# Side-chain preferences of an antibody Fv against an XRE family regulator

The target is a transcriptional regulator of the XRE family, whose members typically recognize DNA through a helix-turn-helix motif. The site lies mainly on helices and a short connecting loop, and it mixes charged, polar and nonpolar side chains.

Target sequence: MLYANCAAILSETAVELSVQMLQEMEDRREAVAARLVRIREIHGLDKKTFAERAGMTPQTYGAFENATRDLSLEAAKKLRKTYGVTLEFMYFGKIEDLPHRIATQL

The binder is an antibody Fv with a heavy chain (HC) and a light chain (LC). Each chain is numbered sequentially, and residues without a chain label belong to the target.

Starting design: VH: EVTLKESGPALVKPTQTLTLTCTFSGFSLSDYGMAVGWIRQPPGKALEWLANILDTGIKVYNPSLKNRLTISKDTSKNQVVLTMTNMDPVDTATYYCARIVTDVMTVWGQGTMVTVSS VL: DIQMTQSPSSLSASVGDRVTITCLASEDIYDNLAWYQQKPGKAPKLLIYAANRLESGVPSRFSGSGSGTDYTLTISSLQPEDFATYYCQQSLSKPWTFGGGTKVEIK

A model of the two together, with the target as the first chain:
């Protein structure tokens, strides 16, 4: 499972490699899910609150975070509007255009 | 190998403040996506989640205990400290710290028994 | 707060038996459920996360299933070392809450 794979990698790698891995994990469903988890952790929110503030049900959002569905553009736009995260980060791991407050907490 | 160990007093009097320290190895709270949390278990009763502190420094508390809890970390010492004010005999429990990854307690310490009595 | 109700509170079974423990959430938790094993005097140990994912190093006789509000831990062939109390825990909404536990005793 994605979070277990991410946990194993983190236990064996340095902090710099963790940020590098987020940037290089591609746009696969699992990579998008890992980046969504990090965004939620940065905000200190549980899954229910994170989803509902962005105008999604916990079921809809959970599917993205658990990598059982691809992140839809509609959902990505809601997350961008609510949390200020960029589409390029969510889909492709590009950090260049992230708000400074978010980028420094990755 | 990830390990965590709780330390603190075994006996606390009512109204006193409890201070517990979690010392861990095999990971750092500067490591991406890591958190440490505290859970307690009264004798013969269910587990109760108390608080987390994340690698980002974000702190999250159980709302029923928020006014009594403070969590902090010292990343250089691989330590997390929990304080709980105004202790009462109902707070008698085994206190555990745990490594948390993506909302799951992946590794637990052995726990420390804290008795609150006169 | 999401209440987690486990049943049964205790059971006795023989080595080799199939054991089923249930966990009922007071609202849909969307597979945000973990199972822990706790032996007397020891810390809990993670068995299953995300309702049905087996933690590394956990024997394959343990499995998790269910969805919505109803979740199940199954031990396909009970072993002597499985004598323990089992807890479910939801991770959807804070405060994270645990079930009351199911004590499994071996005859």
């Amino acid at each position: 499972m994605l979070y277990a794979n991410c946990a194993a990698i983190l236990s064996e790698t340095a902090v710099e490699l963790s940020v590098q891995m987020l940037q290089e994990m591609e746009d696969r469903r699992e990579a998008v899910a890992a980046r969504l988890v990090r965004i939620r952790e940065i905000h200190g929110l549980d899954k229910k609150t994170f989803a509902e503030r962005a105008g999604m049900t916990p079921q809809t959002y959970g599917a993205f975070e658990n990598a059982t569905r691809d992140l839809s553009l509609e959902a990505a736009k809601k997350l961008r509007k609510t949390y200020g995260v960029t589409l390029e980060f969510m889909y492709f791991g590009k950090i260049e255009d992230l708000p400074h407050r978010i980028a420094t907490q990755l | 190998e990830v390990t965590l160990k709780e330390s603190g007093p075994a006996l606390v009097k009512p109204t006193q403040t409890l201070t517990l320290t979690c010392t861990f190895s095999g990971f750092s709270l500067s490591d991406y996506g890591m958190a440490v949390g505290w859970i307690r278990q009264p004798p013969g009763k269910a587990l109760e989640w108390l608080a987390n502190i994340l690698d980002t420094g974000i702190k999250v508390y159980n709302p029923s205990l928020k006014n009594r809890l403070t969590i902090s970390k010292d990343t250089s010492k691989n330590q997390v400290v929990l304080t709980m004010t105004n202790m009462d005999p109902v707070d008698t429990a085994t206190y555990y710290c745990a490594r948390i990854v993506t909302d799951v307690m992946t590794v637990w310490g052995q726990g420390t028994m804290v008795t609150v009595s006169s | 707060d999401i209440q987690m109700t486990q049943s049964p509170s205790s059971l006795s079974a023989s080595v080799g038996d199939r054991v089923t423990i249930t966990c009922l959430a007071s609202e849909d938790i969307y597979d945000n459920l973990a199972w822990y094993q706790q032996k007397p005097g020891k810390a809990p140990k993670l068995l299953i996360y995300a309702a049905n994912r087996l933690e590394s190093g956990v024997p394959s006789r343990f499995s998790g299933s269910g969805s919505g509000t109803d979740y199940t831990l199954t031990i396909s062939s009970l072993q002597p070392e499985d004598f323990a109390t089992y807890y479910c825990q939801q991770s959807l909404s804070k405060p994270w809450t645990f079930g009351g536990g199911t004590k499994v005793e071996i005859k």

All structures and binding outcomes described here are computational predictions, and none has been measured. Each variant is built on and compared with the baseline, the best design so far.

## The heavy-chain loops and the neighborhood of K47

The first variant makes the substitution HC L54->T in CDR-H2, where the leucine rests against target E41. The predicted effect is negative, so the starting design remains the baseline. No reliable complex emerges, but the shorter, more polar threonine may be unable to cover the glutamate's hydrocarbon stem.

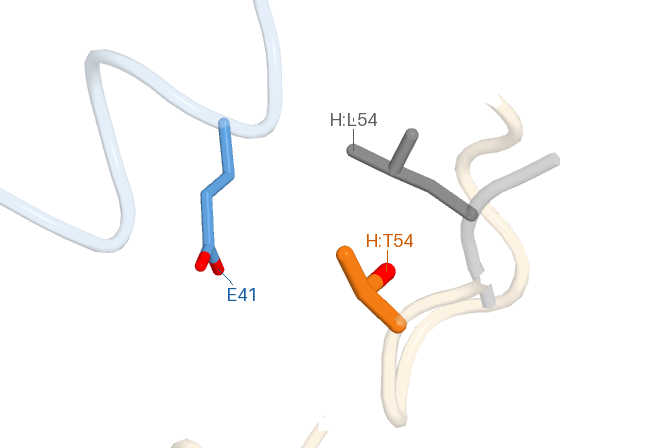
HC L54->T beside E41, with the old side chain gray, the new one orange and target residues blue. Each close-up shows one of several predicted models, with close polar atoms joined by dashes; some don't hold up in repeat predictions, and the text doesn't count them.

HC V104->I enlarges a CDR-H3 residue that has no persistent partner on the target. The calculation favors it, and it enters the baseline. Isoleucine also lacks a lasting contact, although the Fv repositions, so the benefit may be indirect.

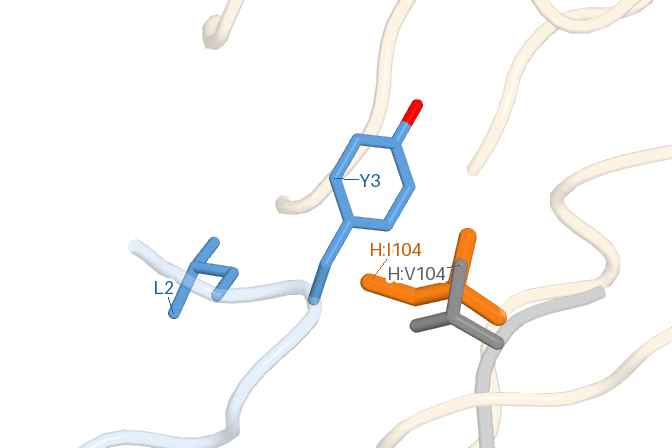
HC V104->I with target L2 and Y3.

In CDR-L1, LC N32->D puts a charge on a residue that hydrogen-bonds to K47. The predicted effect is neutral, and the substitution is not kept. Aspartate lies against K47 and forms a salt bridge as the binder shifts. The cost of stripping water from the charges may offset their attraction.

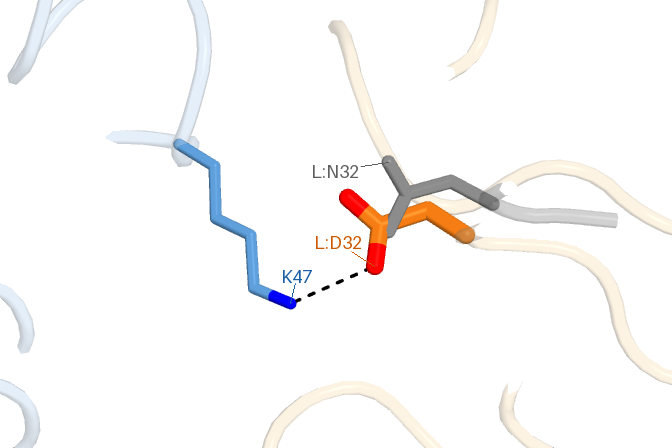
LC N32->D with target K47.

HC I58->S and HC D103->E are tried together. The CDR-H2 isoleucine touches I42, while the CDR-H3 aspartate forms a salt bridge with R40. The pair is expected to hurt greatly and is discarded. The binder cannot be placed with confidence, and either lost nonpolar contact or a disturbed salt bridge could be responsible.

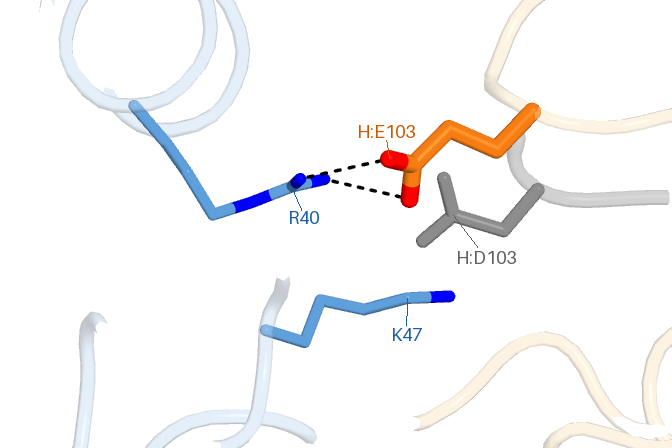
HC D103->E with target R40 and K47.

HC V101->I alters another CDR-H3 valine that makes no consistent target contact. The calculation is indifferent, so valine stays. In a shifted complex, isoleucine reaches A7 and S11, HC Y32 meets L106, and HC D55 no longer sits near the like-charged E41. These apparent gains do not explain the flat result.

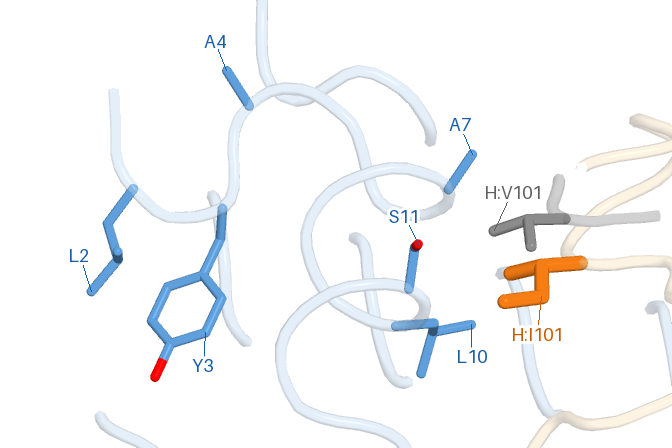
HC V101->I with target residues including Y3, A7 and S11.

## CDR-L2, CDR-L3 and the heavy-chain contacts

One variant combines LC E55->I, at a CDR-L2 position without a regular target partner, with LC S93->R, where the CDR-L3 serine touches K48. It is strongly disfavored by the calculation and is dropped. Its geometry is uncertain. Arginine beside K48 could bring crowding and repulsion, but its effect cannot be separated from that of losing the glutamate.

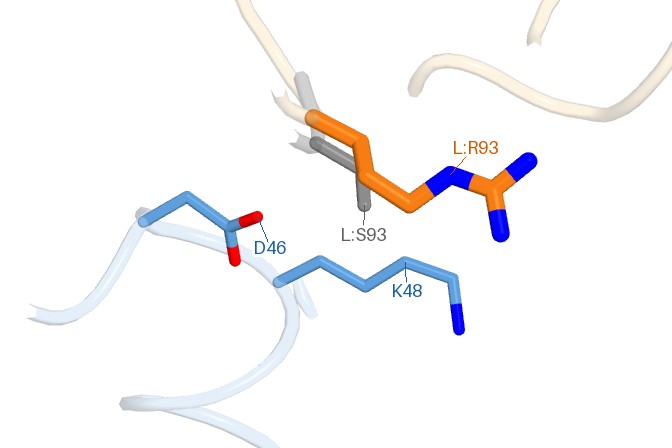
LC S93->R with target D46 and K48.

HC D31->S removes a CDR-H1 negative charge lying near E16, and the accompanying HC I58->L reshapes the side chain against I42. The predicted effect is strongly negative, and neither is retained. No dependable structure is available to explain it. Any relief of repulsion appears outweighed, perhaps by leucine's different branching or by a structural need for the aspartate.

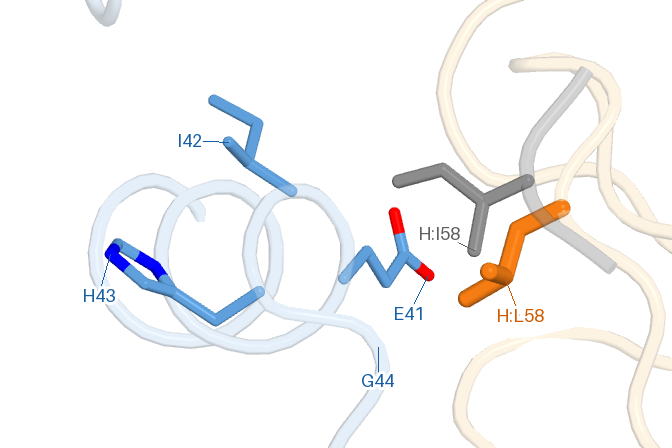
HC I58->L with target E41, I42, H43 and G44.

HC V101->F introduces an aromatic ring where valine has no stable hold on the target. This is expected to hurt badly, leaving the baseline unchanged. The variant has no well-defined placement. Since isoleucine is tolerated here, the space plausibly admits one more carbon but not a rigid ring.

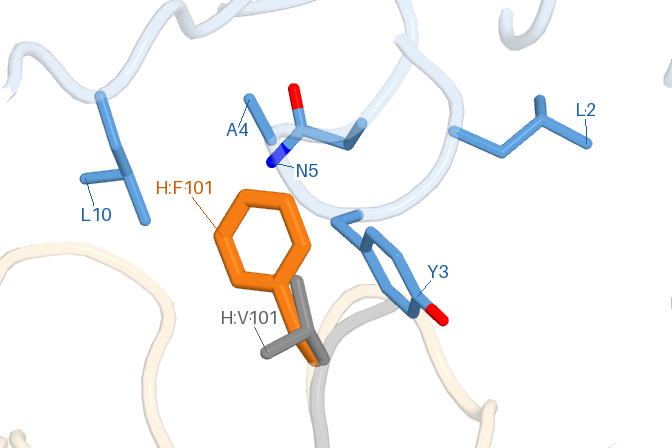
HC V101->F overlaid on the earlier design's pose, with target L2, Y3, A4, N5 and L10.

HC D103->E, now alone, lengthens the acid that pairs with R40. The calculation strongly disfavors it, and aspartate stays. No trustworthy complex is obtained. Because the charge is conserved, the salt bridge or its loop probably depends on the shorter side chain. This substitution could by itself account for the earlier loss alongside HC I58->S, whose own effect remains unknown.

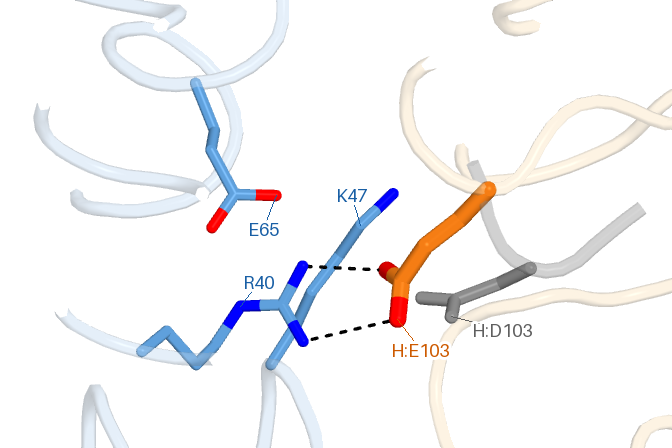
HC D103->E with target R40, K47 and E65.

## CDR-L1 and the helix bearing Q59

LC Y30->N replaces a tyrosine lying against P58 and Q59, while LC N32->D again changes the hydrogen-bond partner of K47. Together they are expected to help, and both join the baseline. Asparagine keeps the Q59 contact, and aspartate forms a salt bridge with K47. Elsewhere, LC D28 meets Q59, HC T102 and HC I104 touch Y3, and HC D55 is no longer close to E41. As LC N32->D alone is neutral, replacing the tyrosine seems necessary for this gain, perhaps by letting the Fv settle better. Whether the aspartate also contributes is unresolved.

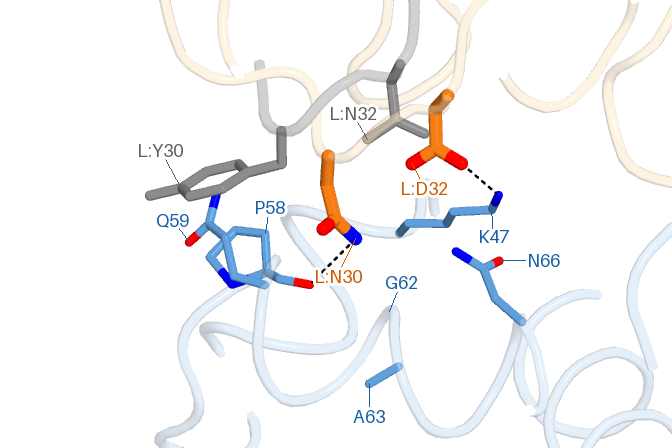
LC Y30->N and LC N32->D with target residues including K47, P58 and Q59.

LC N30->E, at the asparagine touching Q59, is paired with LC S93->Y, at the serine against K48. The predicted effect is large and negative, so both are set aside. The binding arrangement becomes uncertain. Both replacements are bigger, and either might crowd this part of the site.

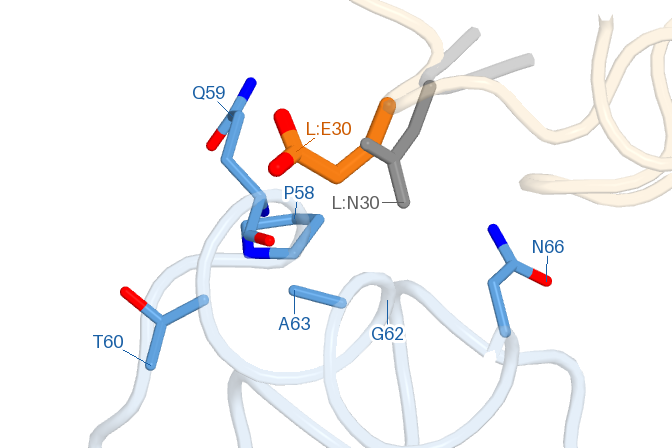
LC N30->E with target residues including P58, Q59 and N66.

## The loop around D46 and its flanking helices

LC K94->Y changes a CDR-L3 lysine that touches D46 and hydrogen-bonds to it through the backbone. The substitution is favored by the calculation and carried forward. Tyrosine preserves both interactions and adds contact with L45, while HC T102 loses Y3 and the framework residue LC Y49 loses A4. A broad ring may cover the target loop better than a flexible, charged chain.

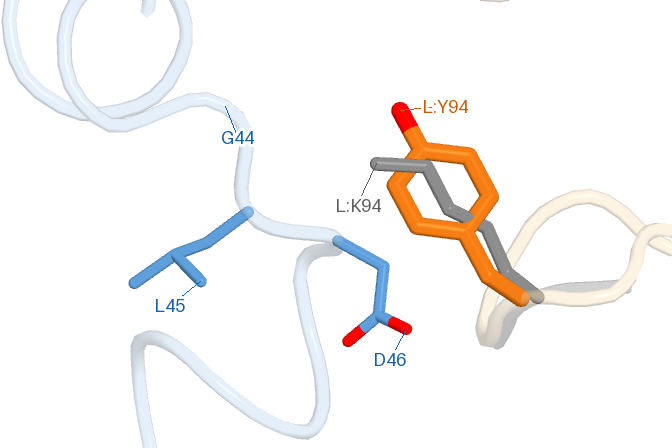
LC K94->Y with target G44, L45 and D46.

HC L54->W enlarges the leucine resting on E41. It is expected neither to help nor to hurt, and leucine remains. Tryptophan maintains the E41 contact, although LC Y94 loses touch with L45. Taken with the threonine result, this suggests that the position needs enough nonpolar surface but gains nothing from more.

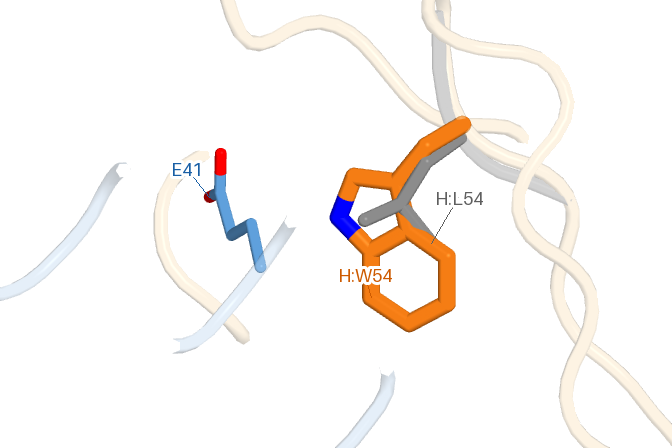
HC L54->W beside target E41, with the old binder overlaid on the new pose.

LC L92->R replaces a CDR-L3 leucine that leans on K48 and makes main-chain hydrogen bonds with the backbone of K47 and K48. The calculation heavily disfavors the change, which is rejected. No convincing placement is found, but a long, positively charged side chain is plausibly a poor neighbor for these lysines.

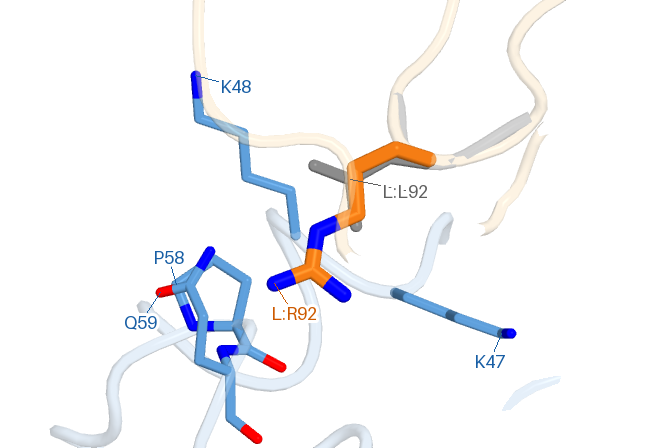
LC L92->R overlaid on the earlier design's pose, with target K47, K48, P58 and Q59.

LC S93->G removes the side chain against K48, and LC Y94->R replaces the ring against L45 and D46. The combination is expected to hurt and is not adopted. The binder shifts, with glycine only grazing D46 and K48. Arginine retains the tyrosine's contacts and adds a hydrogen bond to the G44 backbone, while LC Y49 reaches A8. A looser loop, reduced contact with K48 or loss of the ring could outweigh these additions.

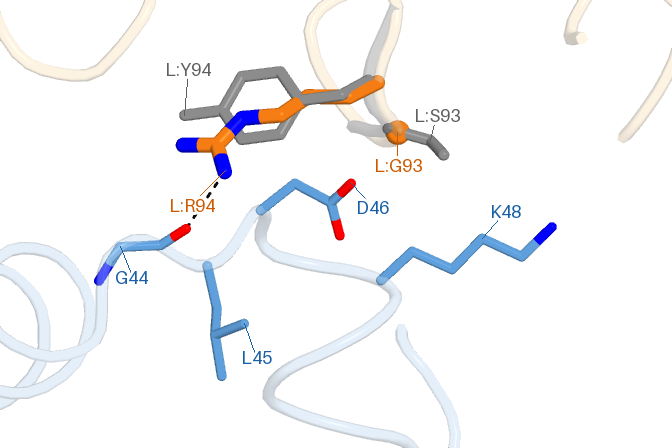
LC S93->G and LC Y94->R with target G44, L45, D46 and K48, the old binder overlaid on the new pose.

LC D28->R reverses the charge of a residue touching Q59, while LC D32->F removes the acid paired with K47. The predicted effect is severely negative, and both aspartates stay. The complex is too uncertain to inspect. Phenylalanine cannot form the salt bridge, and a less acidic loop probably suits the nearby lysines poorly, though neither substitution is tested alone.

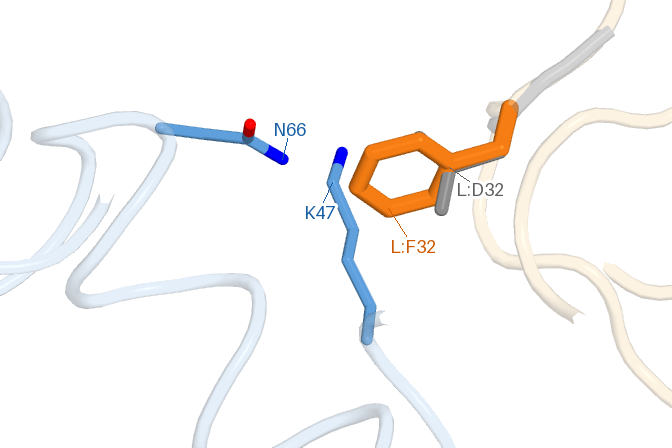
LC D32->F overlaid on the earlier design's pose, with target K47 and N66.

LC Y94->F takes the hydroxyl off the ring lying against L45 and D46. The predicted effect is negligible, so tyrosine is kept. Phenylalanine preserves these contacts and the backbone hydrogen bond, and LC D28 gains a hydrogen bond to Q59. The ring therefore seems to matter more than its hydroxyl.

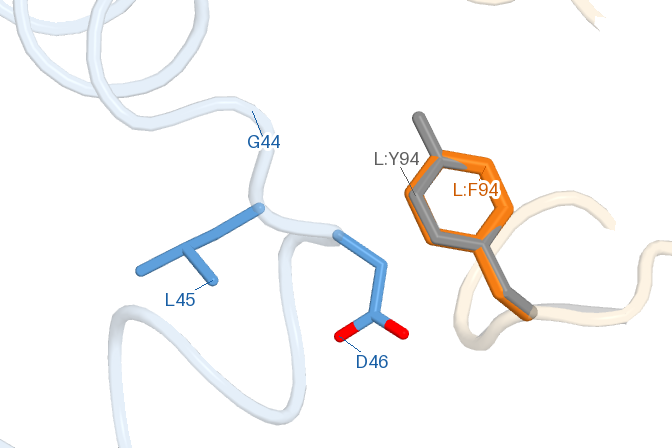
LC Y94->F with target G44, L45 and D46, the old binder overlaid on the new pose.

LC L92->Y puts a ring in place of the leucine that touches K48 and bonds to the backbone of K47 and K48. It is expected to hurt substantially, and leucine is retained. Tyrosine contacts K47, K48 and P58, but the backbone hydrogen bond to K47 disappears. As may be true of arginine, the larger side chain seems to disturb the close pairing of the main chains.

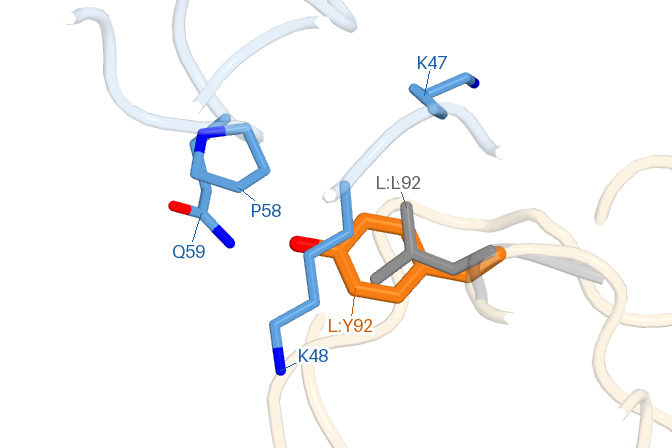
LC L92->Y with target K47, K48, P58 and Q59, the old binder overlaid on the new pose.

## The interface as a whole

The best design carries HC V104->I, LC Y30->N, LC N32->D and LC K94->Y. The calculation strongly favors it over the start, and its interface is predicted with confidence.

Final design: VH: EVTLKESGPALVKPTQTLTLTCTFSGFSLSDYGMAVGWIRQPPGKALEWLANILDTGIKVYNPSLKNRLTISKDTSKNQVVLTMTNMDPVDTATYYCARIVTDIMTVWGQGTMVTVSS VL: DIQMTQSPSSLSASVGDRVTITCLASEDINDDLAWYQQKPGKAPKLLIYAANRLESGVPSRFSGSGSGTDYTLTISSLQPEDFATYYCQQSLSYPWTFGGGTKVEIK

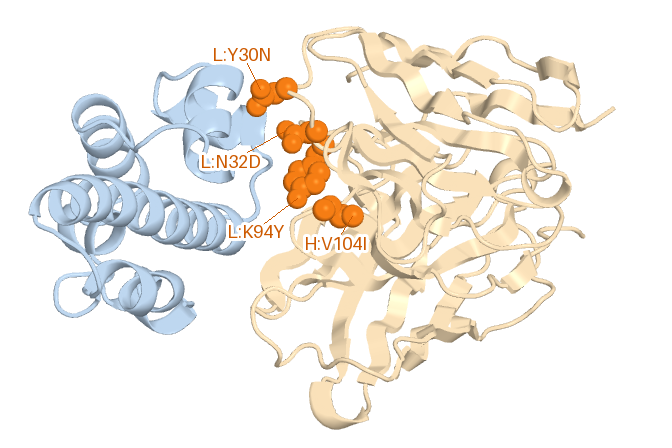
The final complex, with the target pale blue, the binder pale orange and side chains that differ from the start as orange spheres.

The predictions favor a binder that meets the target's basic residues with acids: HC D55 at R38, HC D103 at R40, LC D32 at K47 and LC E27 at K48. The evidence is clearest for aspartate at HC 103, whereas LC D32 is neutral alone and the other two are never varied. Around these pairs, HC Y32 lies against R38, HC I58 against I42 and HC V60 against G44, while HC 54 prefers a sizeable nonpolar side chain over E41.

On the light chain, the predictions favor leucine at LC 92, where the backbones pair, and an aromatic ring at LC 94 against the target loop. They also favor asparagine at LC 30 facing Q59, at least alongside LC D32. Within CDR-H3, isoleucine is preferred to valine at HC 104, for reasons the contacts leave unclear.

The calculation argues against threonine at HC 54, phenylalanine at HC 101, glutamate at HC 103, and arginine or tyrosine at LC 92. Keeping HC I58 and LC S93 and avoiding extra positive charge near K47 and K48 also seem prudent, although that evidence comes largely from paired substitutions.